# Mutating a minibinder against a Bacillota phage protein

The target is a phage protein from Bacillota.

Target sequence: MRIKNKKPYYLKRKTVIEDNEGGKYAGYLEEPIPIKANIAPASGKLQAEIYGERLNYILNMLYDENEVMTEGDGICVYVPKESKPDYKIISIKRYSHLVIELEKLL

Starting binder: SLYNENFWIMVKAALEVVENKGVFEKEAKELRKLLKEVGINPADYPDDEDNREMIKSMSEKQLKEFLKFLIEAVREFKAAQ

Backbone model:
């Protein structure tokens, strides 16, 4: 299957960040990894049944290139590549291409 | 945090869908008002068929809640300027 309407986005790897006081927190590497994908708002009955009110915070992503995708990694979807990701990978289904669900980070 | 152009492309698609359907006029007007207040003209952004088609397939209940979500997101953008 050819994925249509690919756009550039930026992936950021999940990591552990140390703050100025030595505290350790989950976060993201600053290095933006360029990717191309189709990302659009989630819709339809099945996802509405799964996510309910949260559906507005879900995006569907189709990906067919070579970068490794891992649950918990961040994606700069609507924010600049220099920013903390605004979405994270919460689901990956592996067919001939990846079908990924993203959830907004709050 | 500043949104990139993909956000505004998606917002444009949402406005186009609701205005073509003739639903949620109050929410659409509020969103357009907020966009003007933050200096965003939807006409400056390209059409995106995938965003439109996905938004079109939302139920009316989901679409109304999606518009409220976008209104709050633009309010957050405005407050952060």
């Amino acid at each position: 299957m050819r994925i249509k309407n690919k756009k550039p986005y930026y992936l950021k790897r999940k990591t552990v960040i140390e703050d100025n006081e030595g505290g350790k927190y989950a976060g993201y590497l600053e290095e933006p990894i360029p990717i191309k994908a189709n990302i659009a708002p989630a819709s339809g009955k099945l996802q509405a049944e799964i996510y309910g009110e949260r559906l507005n915070y879900i995006l569907n992503m189709l990906y067919d290139e070579n970068e490794v995708m891992t649950e918990g990694d961040g994606i700069c979807v609507y924010v600049p590549k220099e920013s903390k990701p605004d979405y994270k990978i919460i689901s990956i289904k592996r067919y001939s291409h990846l079908v990924i669900e993203l959830e907004k980070l709050l | 945090s500043l949104y990139n152009e993909n956000f505004w492309i998606m917002v444009k698609a949402a406005l186009e869908v609701v205005e073509n359907k003739g639903v949620f006029e109050k929410e659409a007007k509020e969103l357009r008002k907020l966009l003007k207040e933050v200096g965003i003209n939807p006409a400056d952004y390209p059409d995106d068929e995938d965003n439109r088609e996905m938004i079109k397939s939302m139920s009316e209940k989901q679409l109304k809640e999606f518009l409220k979500f976008l209104i709050e997101a633009v309010r957050e953008f405005k407050a952060a300027q």

All structures and binding outcomes here come from computation, not experiment.

## Tyrosine in place of Ile55

Predicted binding is about equal to that of the template, meaning the best design so far, here the starting binder. Isoleucine, in the binder's third helix, only grazes target Pro41, whereas tyrosine rests against it. Losses elsewhere may offset this: binder Asp48 gives up a hydrogen bond to target Asn5, and binder Met54 leaves target Ala40 and Ala42.

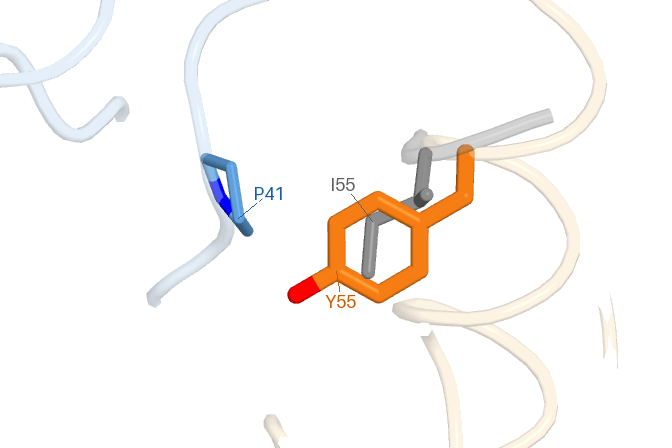
Tyrosine (orange) in place of Ile55 (gray), with target Pro41 in blue. The close-ups each come from a single predicted structure, whose polar contacts are dashed; only those that persist from model to model count as bonds in the text.

## Glutamate in place of Asp50

This mutation makes the modelled interaction neither stronger nor weaker. Aspartate, also in the third helix, lies against target Asn5 and hydrogen-bonds to it and to Asn38. The longer glutamate simply leans on Asn38, and binder Met54 loses contact with target Ala42. Aspartate's hydrogen bonds appear to be replaceable.

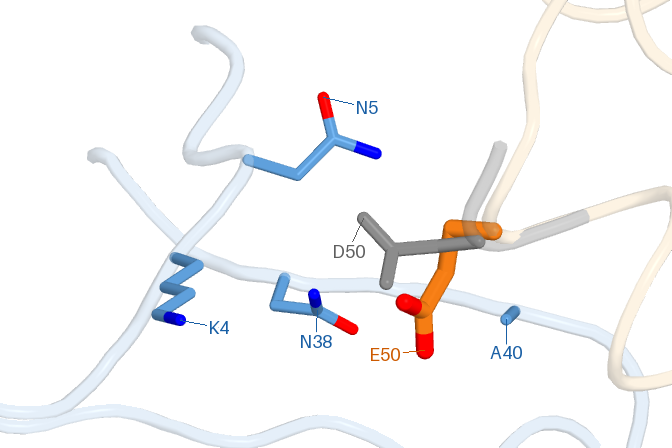
Glutamate in place of Asp50, with target Asn5, Asn38 and Ala40.

## Leucine in place of Asn4

This variant is classed as strongly reducing predicted affinity. From a binder loop, the asparagine side chain hydrogen-bonds to the backbone of target Val77 and Val79. The residue also nestles against target Tyr78 and Val79 and pairs its own backbone with that of Tyr78. With leucine, no reliable binding arrangement emerges, plausibly because a hydrocarbon cannot supply the amide's bonds.

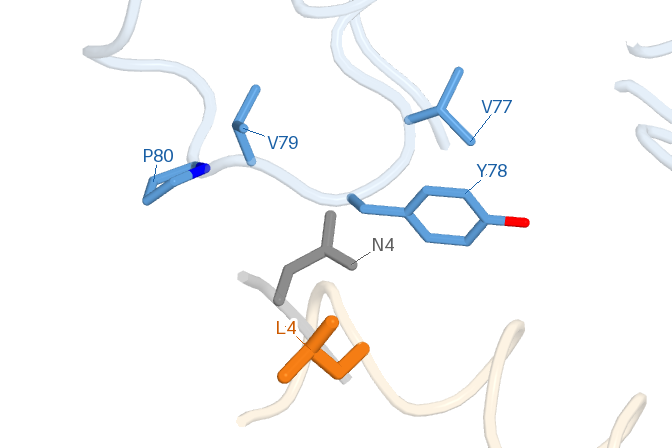
Leucine in place of Asn4, with target Val77, Tyr78, Val79 and Pro80.

## Serine in place of Asn6

The model estimates that serine greatly diminishes binding. Asparagine, in the binder's first helix, hydrogen-bonds to the backbone of target Val77 and sits against Tyr78. The variant cannot be placed on the target with confidence. Serine is polar too, but may be too short to do either job.

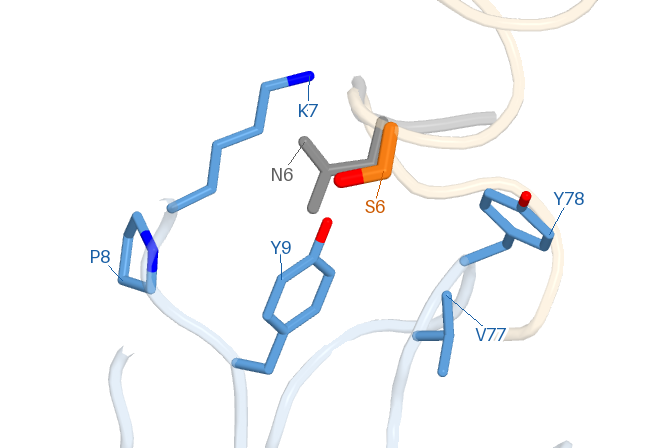
Serine in place of Asn6, overlaid on the template's pose, with target Val77 and Tyr78.

## Methionine in place of Ala73

Modelling suggests that the binder gains a great deal of affinity. Alanine, in the fourth helix, has no lasting contact with the target, while methionine reaches target Lys104. Lysine has a long hydrocarbon stem beneath its charge, and covering that stem probably explains the gain, although binder Met54 slips off target Ala42. This variant becomes the template.

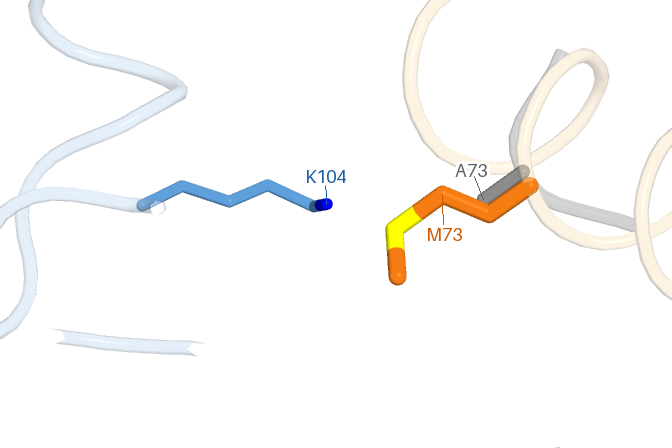
Methionine in place of Ala73, with target Lys104.

## Phenylalanine in place of Met54

Against the new template, predicted binding is far worse. Methionine, in the third helix, lies across target Ala40 and Pro41, and its backbone hydrogen-bonds to target Ser43. Phenylalanine keeps only the Ala40 contact. Both side chains are hydrophobic, so the likely issue is shape: a rigid ring cannot follow the surface as a flexible chain can.

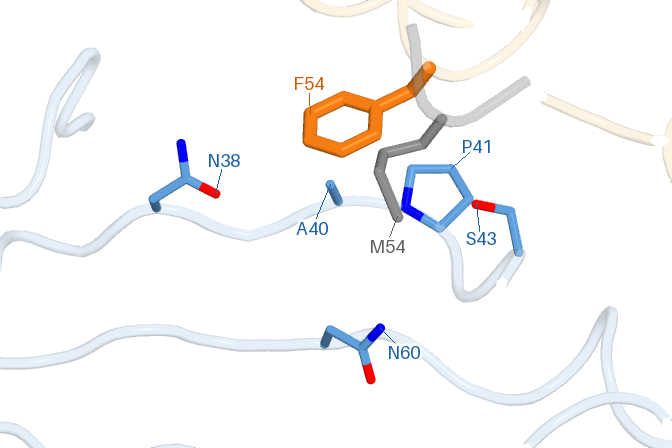
Phenylalanine in place of Met54, with target Ala40, Pro41 and Ser43.

## Leucine in place of Met58

Relative to the template, leucine makes the computed interaction weaker. Methionine, in a binder loop, only brushes target Pro41, Ala42 and Ser43. Leucine settles against Ser43, but binder Met54 loses target Ala40, and binder Gln62 loses its hydrogen bond to the backbone of Ala42. The branched side chain seems to win its contact at its neighbours' expense.

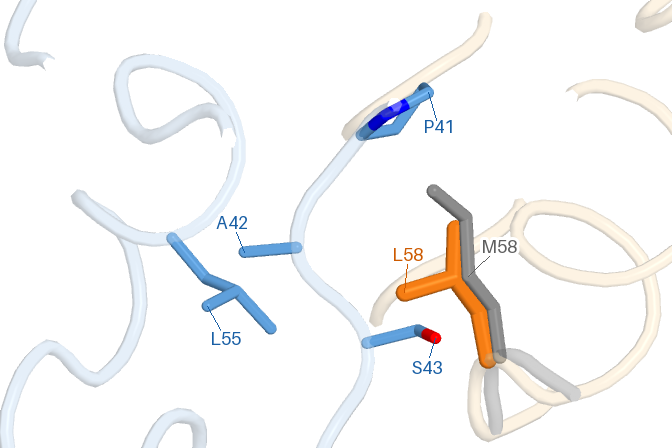
Leucine in place of Met58, with target Pro41, Ala42 and Ser43.

## Leucine in place of Asp48

The prediction marks this mutation as affinity-reducing. Aspartate, in a binder loop, forms a salt bridge with target Lys7, which leucine hardly reaches. Binder Asn51 picks up a hydrogen bond to Lys7, and binder Met58 meets target Pro41. However, binder Met10 leaves target Tyr78, and binder Asp50 and Met54 lose hydrogen bonds to target Asn38 and Ser43, respectively. Removing the charge pair may unsettle the wider interface.

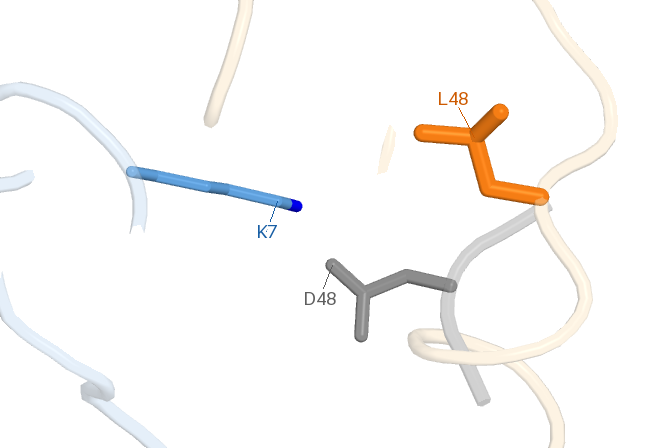
Leucine in place of Asp48, with target Lys7.

## Arginine in place of Ile55

By the model's estimate, arginine sharply diminishes binding. Isoleucine makes only glancing contact with target Pro41, yet the variant yields no dependable complex. Since bulky tyrosine is tolerated here in the starting binder, positive charge is a likelier cause than size alone.

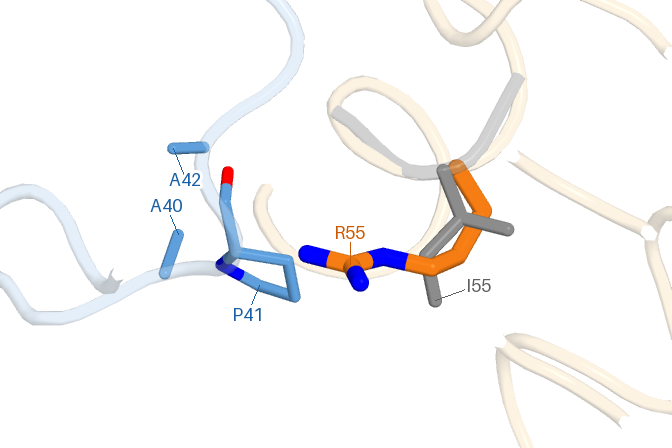
Arginine in place of Ile55, overlaid on the template's pose, with target Ala40, Pro41 and Ala42.

## Asparagine in place of Phe7

With this mutation, the binder is expected to lose much of its affinity. Phenylalanine, in the first helix, presses against target Tyr78; with asparagine, the binder's placement becomes uncertain. A small polar amide presumably cannot replace the broad contact between two aromatic rings.

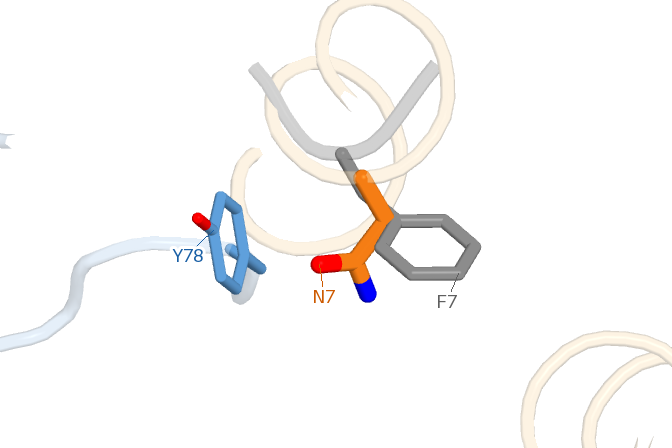
Asparagine in place of Phe7, overlaid on the template's pose, with target Tyr78.

## Tryptophan in place of Asn4

This variant is predicted to bind far worse than the template. Asparagine's hydrogen bonds to the backbone of target Val77 and Val79 call for a precisely positioned polar group. Tryptophan gives no trustworthy bound structure, suggesting, as leucine does, that hydrophobic surface is no substitute for the compact amide.

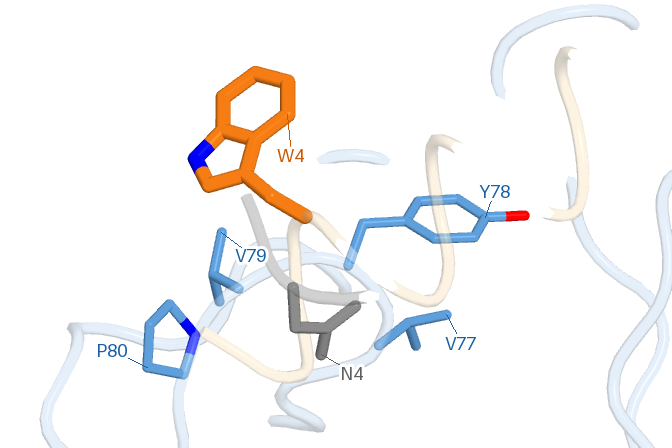
Tryptophan in place of Asn4, with target Val77, Tyr78, Val79 and Pro80.

## Tyrosine in place of Asp50

Tyrosine makes the modelled interaction stronger. It gives up aspartate's hydrogen bonds to target Asn5 and Asn38 and instead spreads over both residues and target Ala40. Meanwhile, binder Met58 takes over from Met54 against target Pro41. Given the neutral result with glutamate, wider coverage seems to matter more here than hydrogen bonding. The template now carries both Tyr50 and Met73.

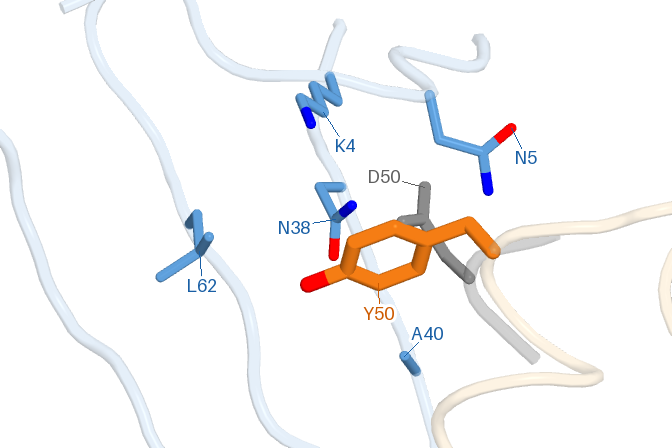
Tyrosine in place of Asp50, with target Asn5, Asn38 and Ala40.

## Leucine in place of Asn4, on the Tyr50 template

Here too, leucine is predicted to be strongly affinity-reducing. This time there is a bound structure to inspect. Leucine keeps the backbone pairing with target Tyr78, still touches Tyr78 and Val79, and even adds target Pro80. Gone are the side-chain hydrogen bonds to the target backbone at Val77 and Val79, along with binder Met58's contact with target Pro41. Extra packing apparently cannot pay for those bonds.

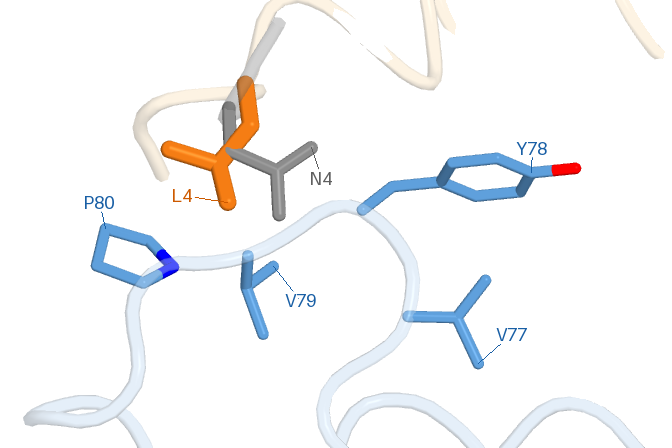
Leucine in place of Asn4, with target residues Val77 through Pro80.

## Lysine in place of Ile55

The model estimates a steep fall in binding. Where isoleucine lightly touches target Pro41, lysine leaves the binder with no well-defined position on the target. The parallel with arginine points to positive charge, though the contacts do not show why it matters.

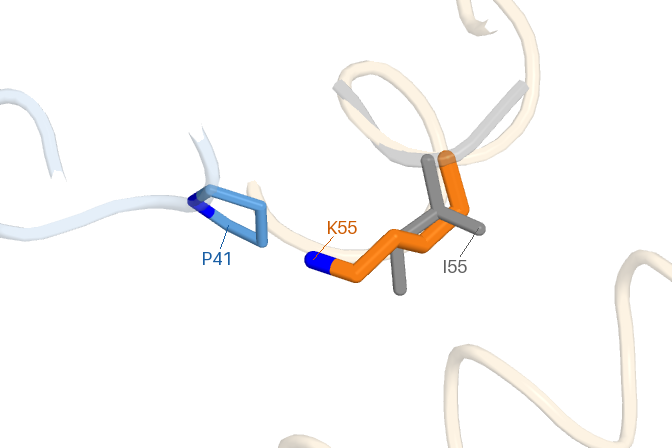
Lysine in place of Ile55, overlaid on the template's pose, with target Pro41.

## Isoleucine in place of Phe69

Modelling suggests that the binder suffers a large loss of affinity. Phenylalanine, in the fourth helix, spans target Asn56, Tyr57 and Lys104. No convincing complex forms with isoleucine, which is hydrophobic but probably too short and branched to cover the same patch.

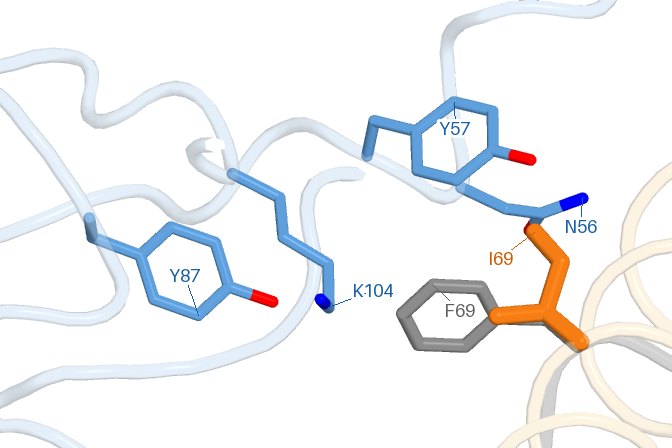
Isoleucine in place of Phe69, overlaid on the template's pose, with target Asn56, Tyr57 and Lys104.

## Aspartate in place of Glu65

Variant and template are roughly equivalent in predicted binding. From the fourth helix, either acidic residue merely skims target Asn56, so shortening the side chain seems to put little at stake. The template keeps glutamate.

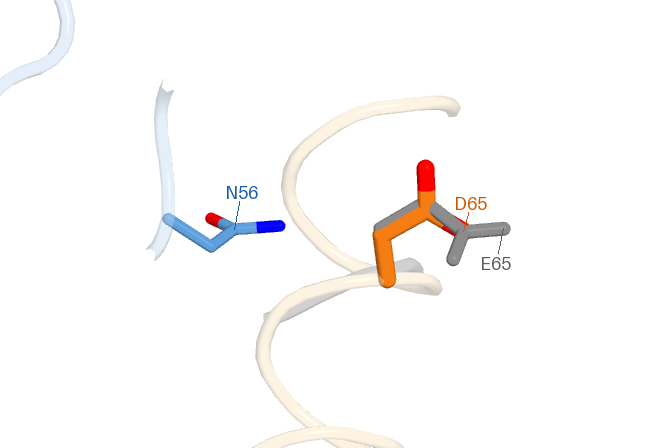
Aspartate in place of Glu65, with target Asn56.

## Aspartate in place of Gln62

The computed interaction is about as strong as before. Glutamine, in the fourth helix, hydrogen-bonds to the backbone of target Ala42 and rests on target Leu55. Aspartate keeps only the Leu55 contact, while binder Met58 shifts from target Pro41 to Ser43. This hydrogen bond looks dispensable, but with nothing gained, glutamine stays.

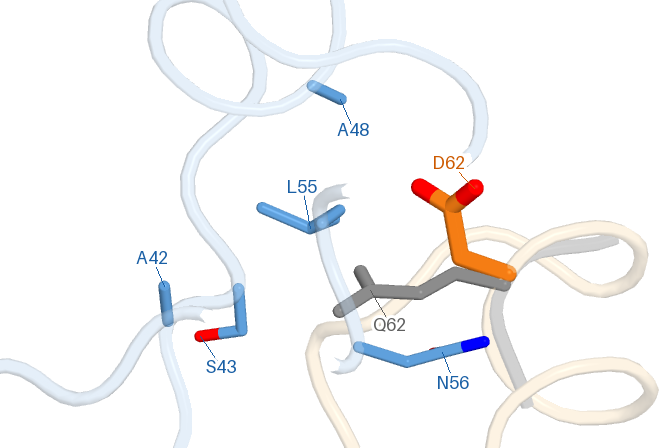
Aspartate in place of Gln62, with target Ala42, Ser43 and Leu55.

## Leucine in place of Phe69

This mutation is classed as severely lowering predicted affinity. Phenylalanine's contacts with target Asn56, Tyr57 and Lys104 give way to an uncertain binding arrangement. Because leucine and isoleucine branch differently yet fare alike, the patch probably needs the reach and flat face of an aromatic ring.

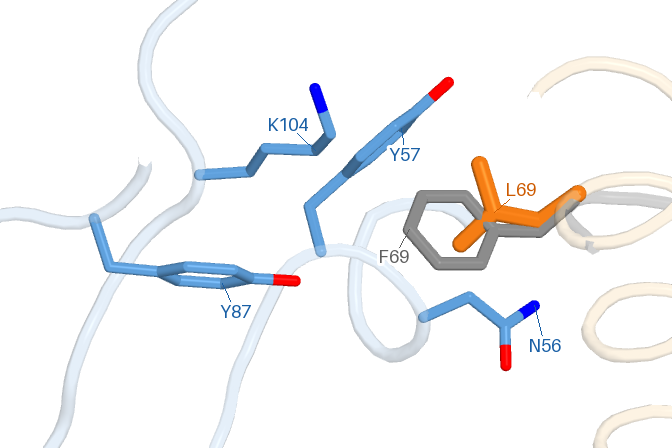
Leucine in place of Phe69, overlaid on the template's pose, with target Asn56, Tyr57 and Lys104.

## The resulting design

The best design overall has tyrosine in place of Asp50 and methionine in place of Ala73. It is predicted to bind far better than the starting binder, and its interface is modelled with confidence.

Final binder: SLYNENFWIMVKAALEVVENKGVFEKEAKELRKLLKEVGINPADYPDDEYNREMIKSMSEKQLKEFLKFLIEMVREFKAAQ

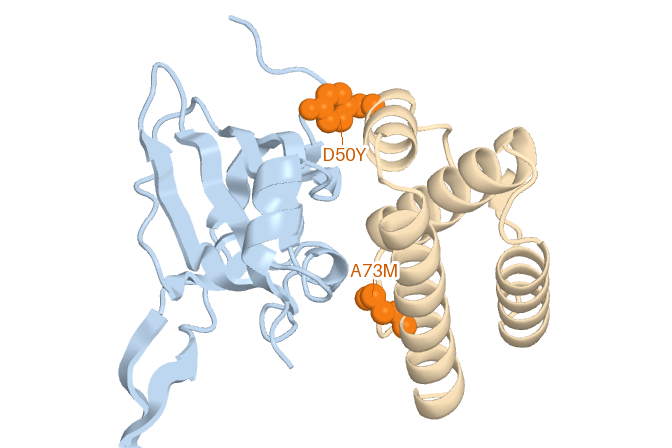
The final complex, with the target pale blue, the binder pale orange, and binder Tyr50 and Met73 as orange spheres.

## What this target wants from a binder

At the target loop from Val77 to Val79, the predictions favor binder asparagines at positions 4 and 6 to hydrogen-bond with the backbone, and phenylalanine at 7 against target Tyr78. Around target Asn56, Tyr57 and Lys104, they favor an aromatic ring at binder position 69, with a long, nonpolar methionine at 73 reaching Lys104.

Elsewhere on the binder, they favor a broad tyrosine at 50 over target Asn5, Asn38 and Ala40, flexible methionines at 54 and 58 along target Ala40 to Ser43, and aspartate at 48 opposite target Lys7. Binder positions 62 and 65 each accept aspartate with little predicted change.

The predictions argue against positive charge at binder position 55, hydrophobic replacements at 4 or 48, smaller side chains at 6, 7 or 69, and phenylalanine at 54 or leucine at 58.